# Interface mutations in a minibinder against Cas2

The target is the CRISPR-associated endoribonuclease Cas2 from Actinomycetota.

Target sequence: MMLMICYDITDDARREDVAALLSGYGPRVQLSVFECEVPGADGARELRAALRQRIDPLVDQVRIYPMTQATFSERYLLGARTVEERADYWIVR

Starting binder sequence: MSKIEEAADLAEKYPLKEFLEEFEKLLGSSYSPPFTAQLWFFYKAIQDYGEEIYEFGIEMYEEEPNPLARKLALEFLDEAYKRYLEAQ

The predicted pose of the binder on its target:
């Protein structure tokens, strides 16, 4: 199951903690946007619970958008920059 | 036809951009584009994953603090799931 997760968190410590959590589920595709893969609804519930424990609900926002494989496959990329560069370059992302 | 049923027809018929435009015409401008977009993503995901996404969505929207937004989202997801079951 693919989730697009984006956030608006101004506190540096909380923001870094959320980014570290989400990095375990998939790539950081923009500064505050992750494409996360979870093993079904139980995985989504666990991730949502983990996010809730890391944010301040009075000032932070996190949005979760479930995506079908078809919807995800229609995503469009502009620009050549990637999040990760290695000796065996360019995995299409 | 109820406003919820009409909104579900829009989500079934349109890609995201047109859904946002038609949703505003149908239900007014009180709902932010991210809120409205999230409904569209849930609609499409429910048609593919059924009960699994429906139950997750319901649990998520039960915690929506705005009572009008909560009621709308829960009713919309109920309609999306009803249509999934009818298509089985």

All structures and mutational effects described here come from computation and have not been measured experimentally.

## Binder helices 3 and 4

The first candidate carries F42N in helix 3 of the binder. The starting design, which serves as the reference, cannot be placed reliably on the target, so the partners of Phe42 are unknown. Against this reference, predicted binding is worse. The variant's placement is also uncertain, but replacing an aromatic ring with a small amide may remove useful nonpolar surface.

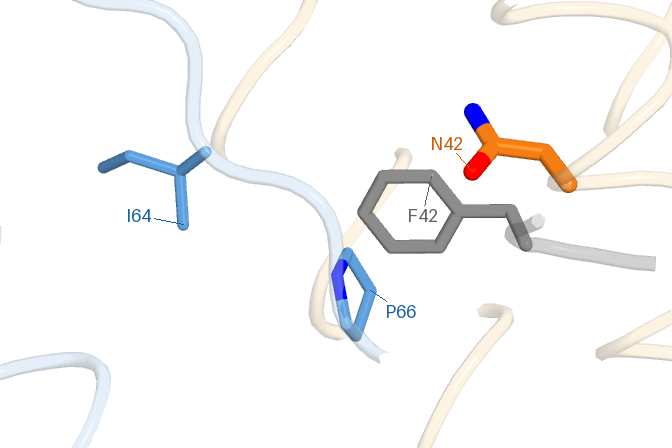
F42N is shown with target Ile64 and Pro66, with the old side chain in gray, the new one in orange and target residues in blue. The close-ups each come from a single predicted structure, whose polar contacts are dashed; the text follows the consensus of the predictions, so the two can differ.

F56M exchanges a phenylalanine in helix 4, likewise without assignable contacts, for a flexible methionine. The modelled effect is a looser hold on the target. No dependable arrangement emerges, so a need for the rigid ring is only an inference.

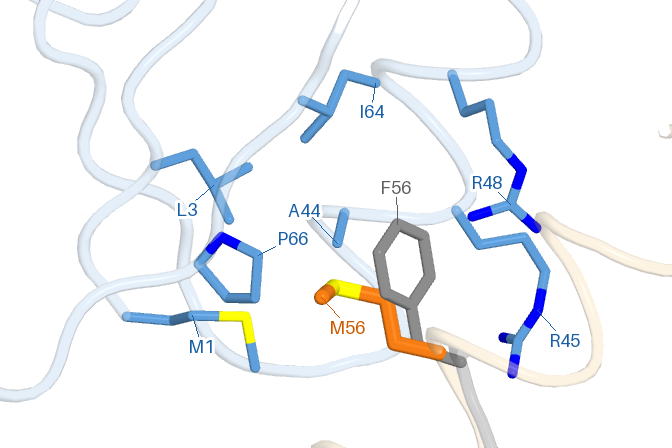
F56M is shown with target residues including Ala44, Arg45, Arg48 and Ile64.

The next candidate pairs F56W with E63Q, enlarging the ring and removing a charge at two helix 4 sites whose partners are unresolved. Once both mutations are made, binding is expected to decrease relative to the reference. The complex remains ill defined, and the cost cannot be assigned to either mutation alone.

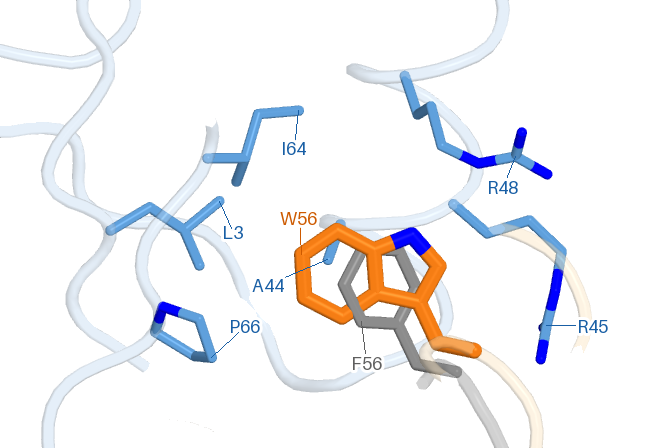
F56W is shown with target residues including Leu3, Arg45, Arg48 and Ile64.

M60L replaces the binder's Met60, a helix 4 residue with no established contacts, with a branched side chain. In short, binding is likely unchanged, and the starting design remains the reference. The geometry stays uncertain, although the similar size and hydrophobicity of the two residues would fit a neutral result.

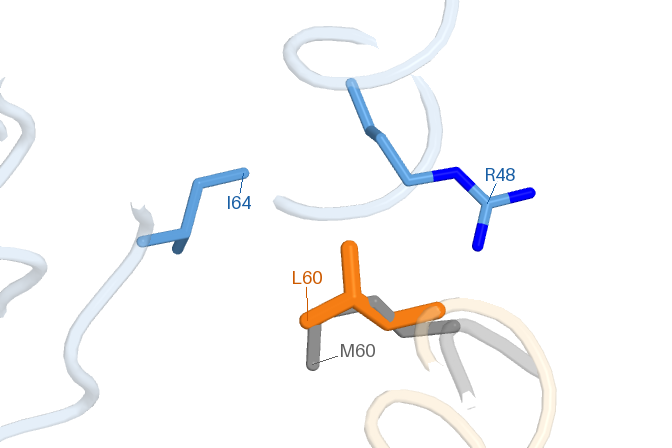
M60L is shown with target Arg48 and Ile64.

F42M and E63P together alter helices 3 and 4, again without known contacts for the original residues. If both go ahead, the reference is predicted to remain the better binder. There is no trustworthy placement to interpret. Loss of the ring, loss of the charge and proline's tendency to disrupt helices could each contribute.

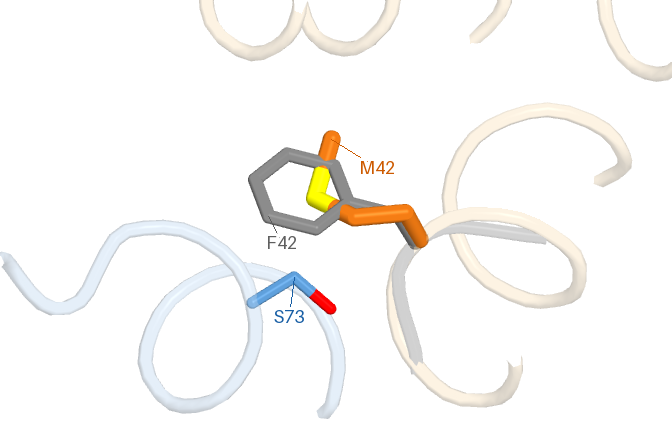
F42M is shown with target Ser73, the old binder being laid onto the new pose.

I53R puts a long, positively charged side chain in place of the binder's Ile53, a helix 4 residue whose partners are undetermined. The variant behaves in the model as a weaker binder. Its contacts are unresolved too, but the position may prefer a nonpolar residue.

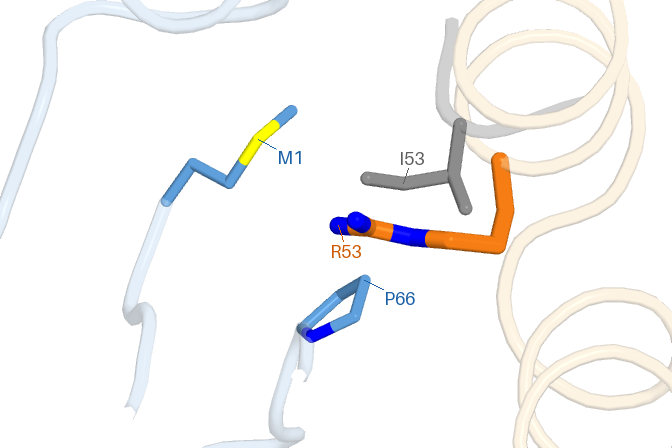
I53R is shown with target Met1 and Pro66.

## The binder's acidic side chains

E59L substitutes leucine for a helix 4 glutamate with no assignable partner. Compared with the reference, computed binding is worse. The variant has no reliable binding geometry, and the lost negative charge is only a possible cause.

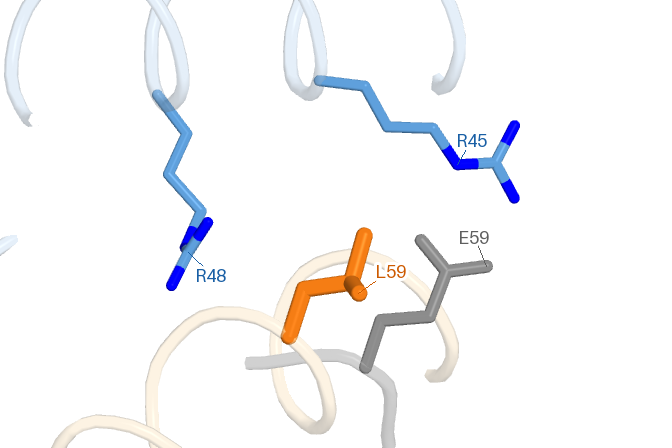
E59L is shown with target Arg45 and Arg48.

E52V removes another acid of unknown contacts, two turns earlier in the same helix. The predicted hold on the target loosens. No dependable contacts explain this, though valine both lacks the charge and is poorly suited to helices.

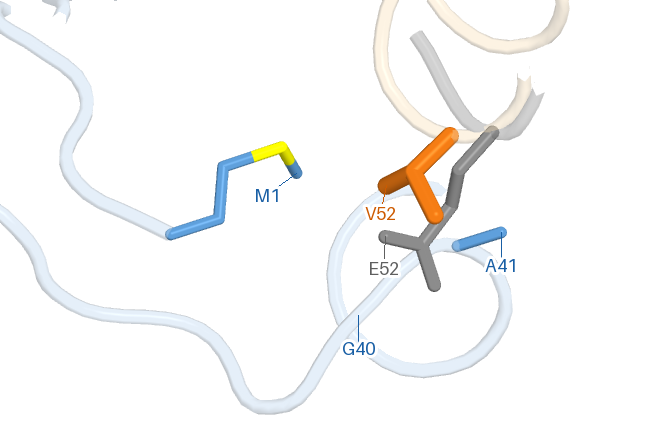
E52V is shown with target Met1, Gly40 and Ala41.

E52L replaces the same glutamate with leucine. With this mutation, binding is expected to fall below that of the reference, and the placement stays uncertain. Because leucine forms helices readily, loss of charge or polarity accounts for both substitutions more simply than helix propensity does.

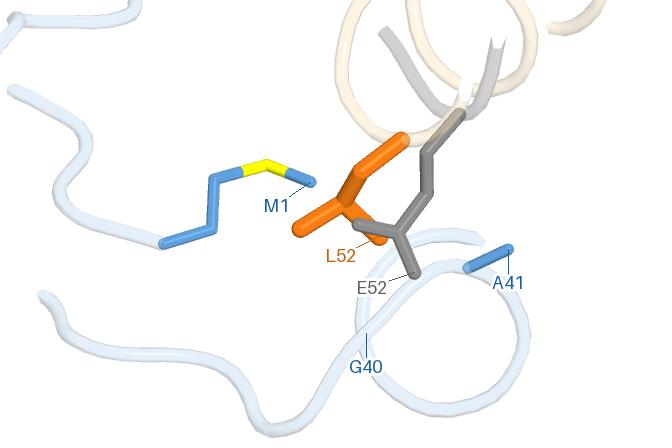
E52L is shown with target Met1, Gly40 and Ala41.

E59Y introduces an aromatic ring at the binder's Glu59, whose partners are still undefined. The likely result is worse binding. The model again offers no firm contacts, but tyrosine and leucine both remove the carboxylate, which suggests that bulk cannot stand in for it.

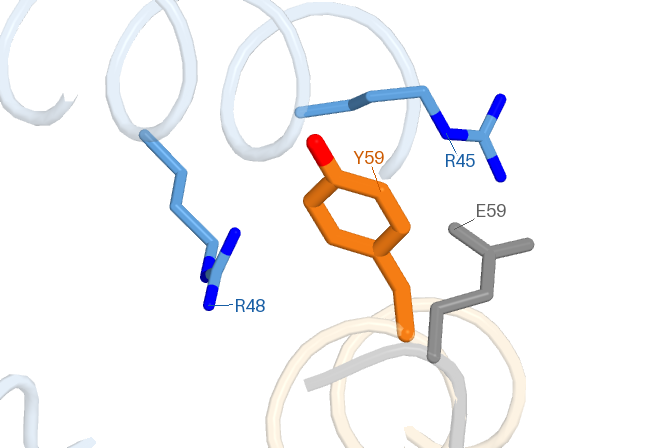
E59Y is shown with target Arg45 and Arg48.

D48E lengthens the binder's Asp48, a helix 3 residue without a known partner, by one methylene group. With this mutation in place, the candidate is predicted to outperform the reference. The complex now has a credible arrangement, in which binder Glu48 rests against Thr68 in a target loop. Since the charge is unchanged, the benefit may come from longer reach or from glutamate's greater preference for helices. This candidate becomes the reference.

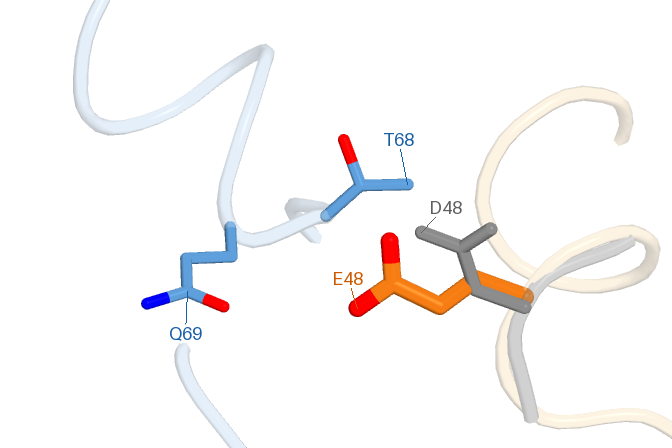
D48E is shown with target Thr68 and Gln69.

## The surface around target Met1

I53S, made on the D48E background, shortens a binder side chain that lies against target Met1. The variant is modelled as a much weaker binder and can no longer be positioned with confidence. Serine and arginine differ greatly in size, yet both are polar and both are disfavored here, which points to a need for hydrophobic contact.

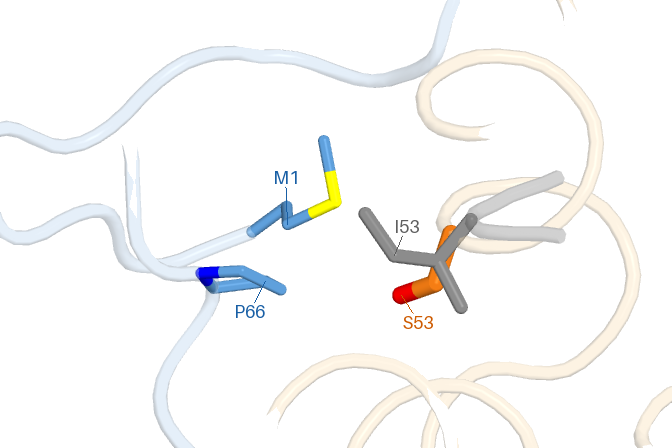
I53S is shown with target Met1 and Pro66.

The next candidate combines F23H with I53L. In the reference, binder Phe23 in helix 2 has no persistent contact with the target, while Ile53 touches target Met1. Against that reference, predicted binding is far better, and both mutations are carried forward alongside D48E.

Binder Leu53 reaches target Pro66 as well as Met1, whereas His23 still has no steady partner on the target. The binder also settles into a different position. Its Gln38 gains a hydrogen bond to target Arg63, its Phe41 meets target Pro66, and its Glu48 hydrogen-bonds to the backbone of target Gln69, while its Tyr49 leaves target Thr68. Leucine branches farther from the backbone than isoleucine and may fit this nonpolar patch better. An indirect effect of His23 is also possible, as neither mutation is examined alone.

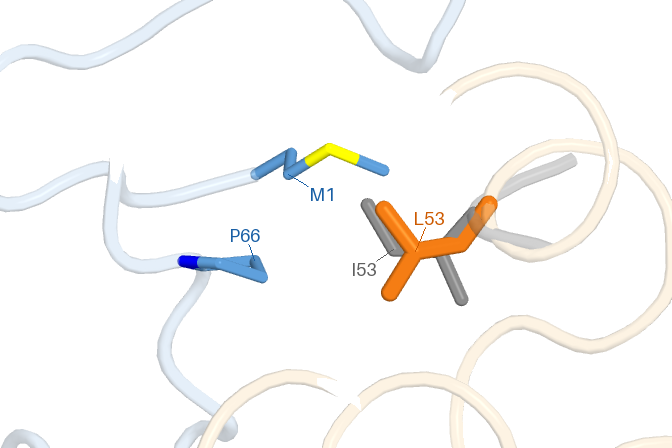
I53L is shown with target Met1 and Pro66.

## The target helix bearing Arg45 and Arg48

F56M is now applied to a reference in which binder Phe56 sits against Ala44, Arg45 and Arg48 of a target helix and Ile64 of a target strand. The computed hold on the target becomes far looser. Met56 keeps the helix contacts but loses Ile64. Elsewhere, binder Glu52 comes close to the like-charged target Asp42, and the hydrogen bond from binder Glu48 to target Gln69 disappears. The ring probably spans helix and strand in a way that methionine cannot, consistent with the earlier result for this mutation.

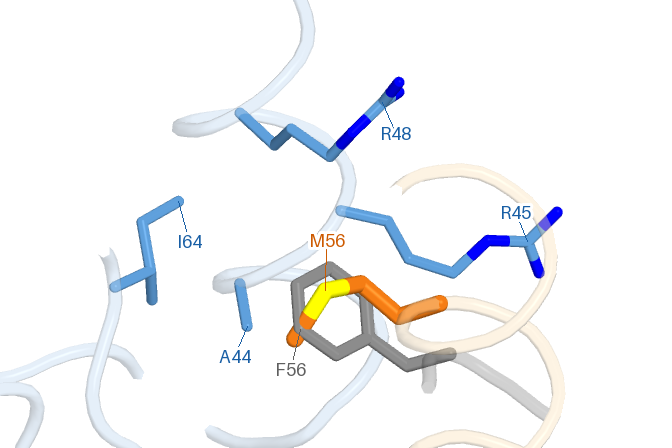
F56M is shown with target Ala44, Arg45, Arg48 and Ile64.

M60N places a short polar amide where binder Met60 leans on target Arg48. Once it is introduced, binding is expected to increase, and this candidate becomes the reference. Asn60 only grazes Arg48, binder Pro34 loses its packing against target Arg63, and binder Glu48 loses its hydrogen bond to target Gln69, so the contacts do not explain the gain. Given the neutral result for leucine on the starting design, a large hydrophobic residue appears unnecessary here.

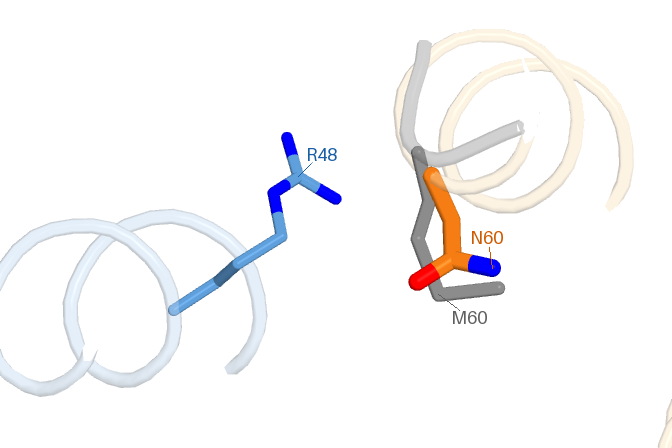
M60N is shown with target Arg48, the old binder being laid onto the new pose.

## Binder helices 1 and 5, outside the contact surface

K3L and R83Q together remove positive charges from helices 1 and 5, where neither original residue makes lasting contact with the target. In brief, binding is likely to be far worse, and the reference is retained. The new side chains do not engage the target consistently either, yet the binder shifts position. Direct contacts offer no explanation, and any effect on fold or overall charge could stem from either mutation.

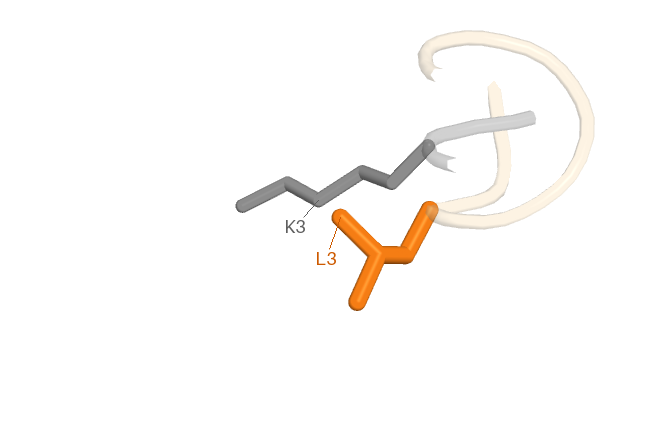
K3L is shown with the old binder laid onto the new pose and no target residue close enough to be drawn.

## The interface as a whole

The best design overall carries F23H, D48E, I53L and M60N. It is predicted to bind far better than the starting design, and its interface is modelled with confidence.

Final binder sequence: MSKIEEAADLAEKYPLKEFLEEHEKLLGSSYSPPFTAQLWFFYKAIQEYGEELYEFGIENYEEEPNPLARKLALEFLDEAYKRYLEAQ

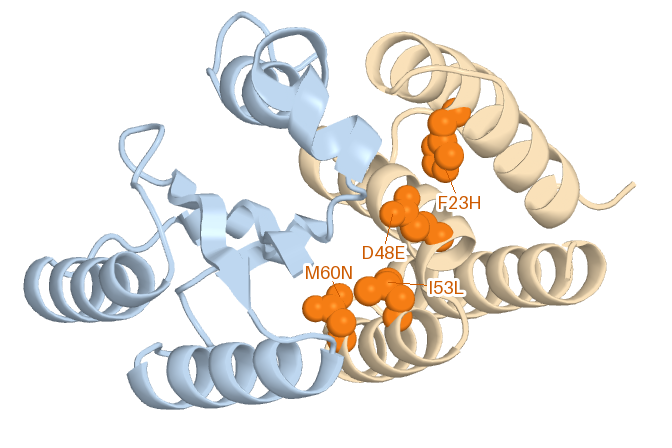
The final complex is shown with the target in pale blue, the binder in pale orange and the side chains that differ from the start as orange spheres.

The predictions favor a binder with a nonpolar center and an acidic flank. At the center, binder position 53 suits an aliphatic residue, here leucine against target Met1 and Pro66. Binder position 56 suits a phenylalanine that spans the target helix and Ile64, and position 42 appears to prefer phenylalanine, which also covers target Pro66.

The rest of helix 3 follows the target strand and the residues beyond it. Binder Gln38 hydrogen-bonds to target Arg63 and the Ile64 backbone, and the backbone of binder Pro34 bonds to target Tyr65. The binder's Trp40, Phe41 and Ala45 lie along the target stretch from Tyr65 to Thr71, and its Tyr49 meets target Met1. These positions are never varied, so their value is inferred from the structure alone. At binder position 48, beside target Thr68, a single mutation supports glutamate over aspartate.

On the flank, the target's arginines are matched by glutamates. Binder Glu55 forms a salt bridge with target Arg45, Glu59 with Arg45 and Arg48, and Glu63 with Arg52, although only Glu59 among these is probed in isolation. Glutamate is also preferred at binder position 52, next to target Ala41, and asparagine is favored over methionine at position 60.

The predictions argue against polar or charged residues at binder position 53, loss of the ring at 42 or 56, and hydrophobic replacements for the glutamates at 52 and 59. They also favor keeping the binder's Lys3 and Arg83, whose joint replacement is costly even though neither has a steady partner on the target.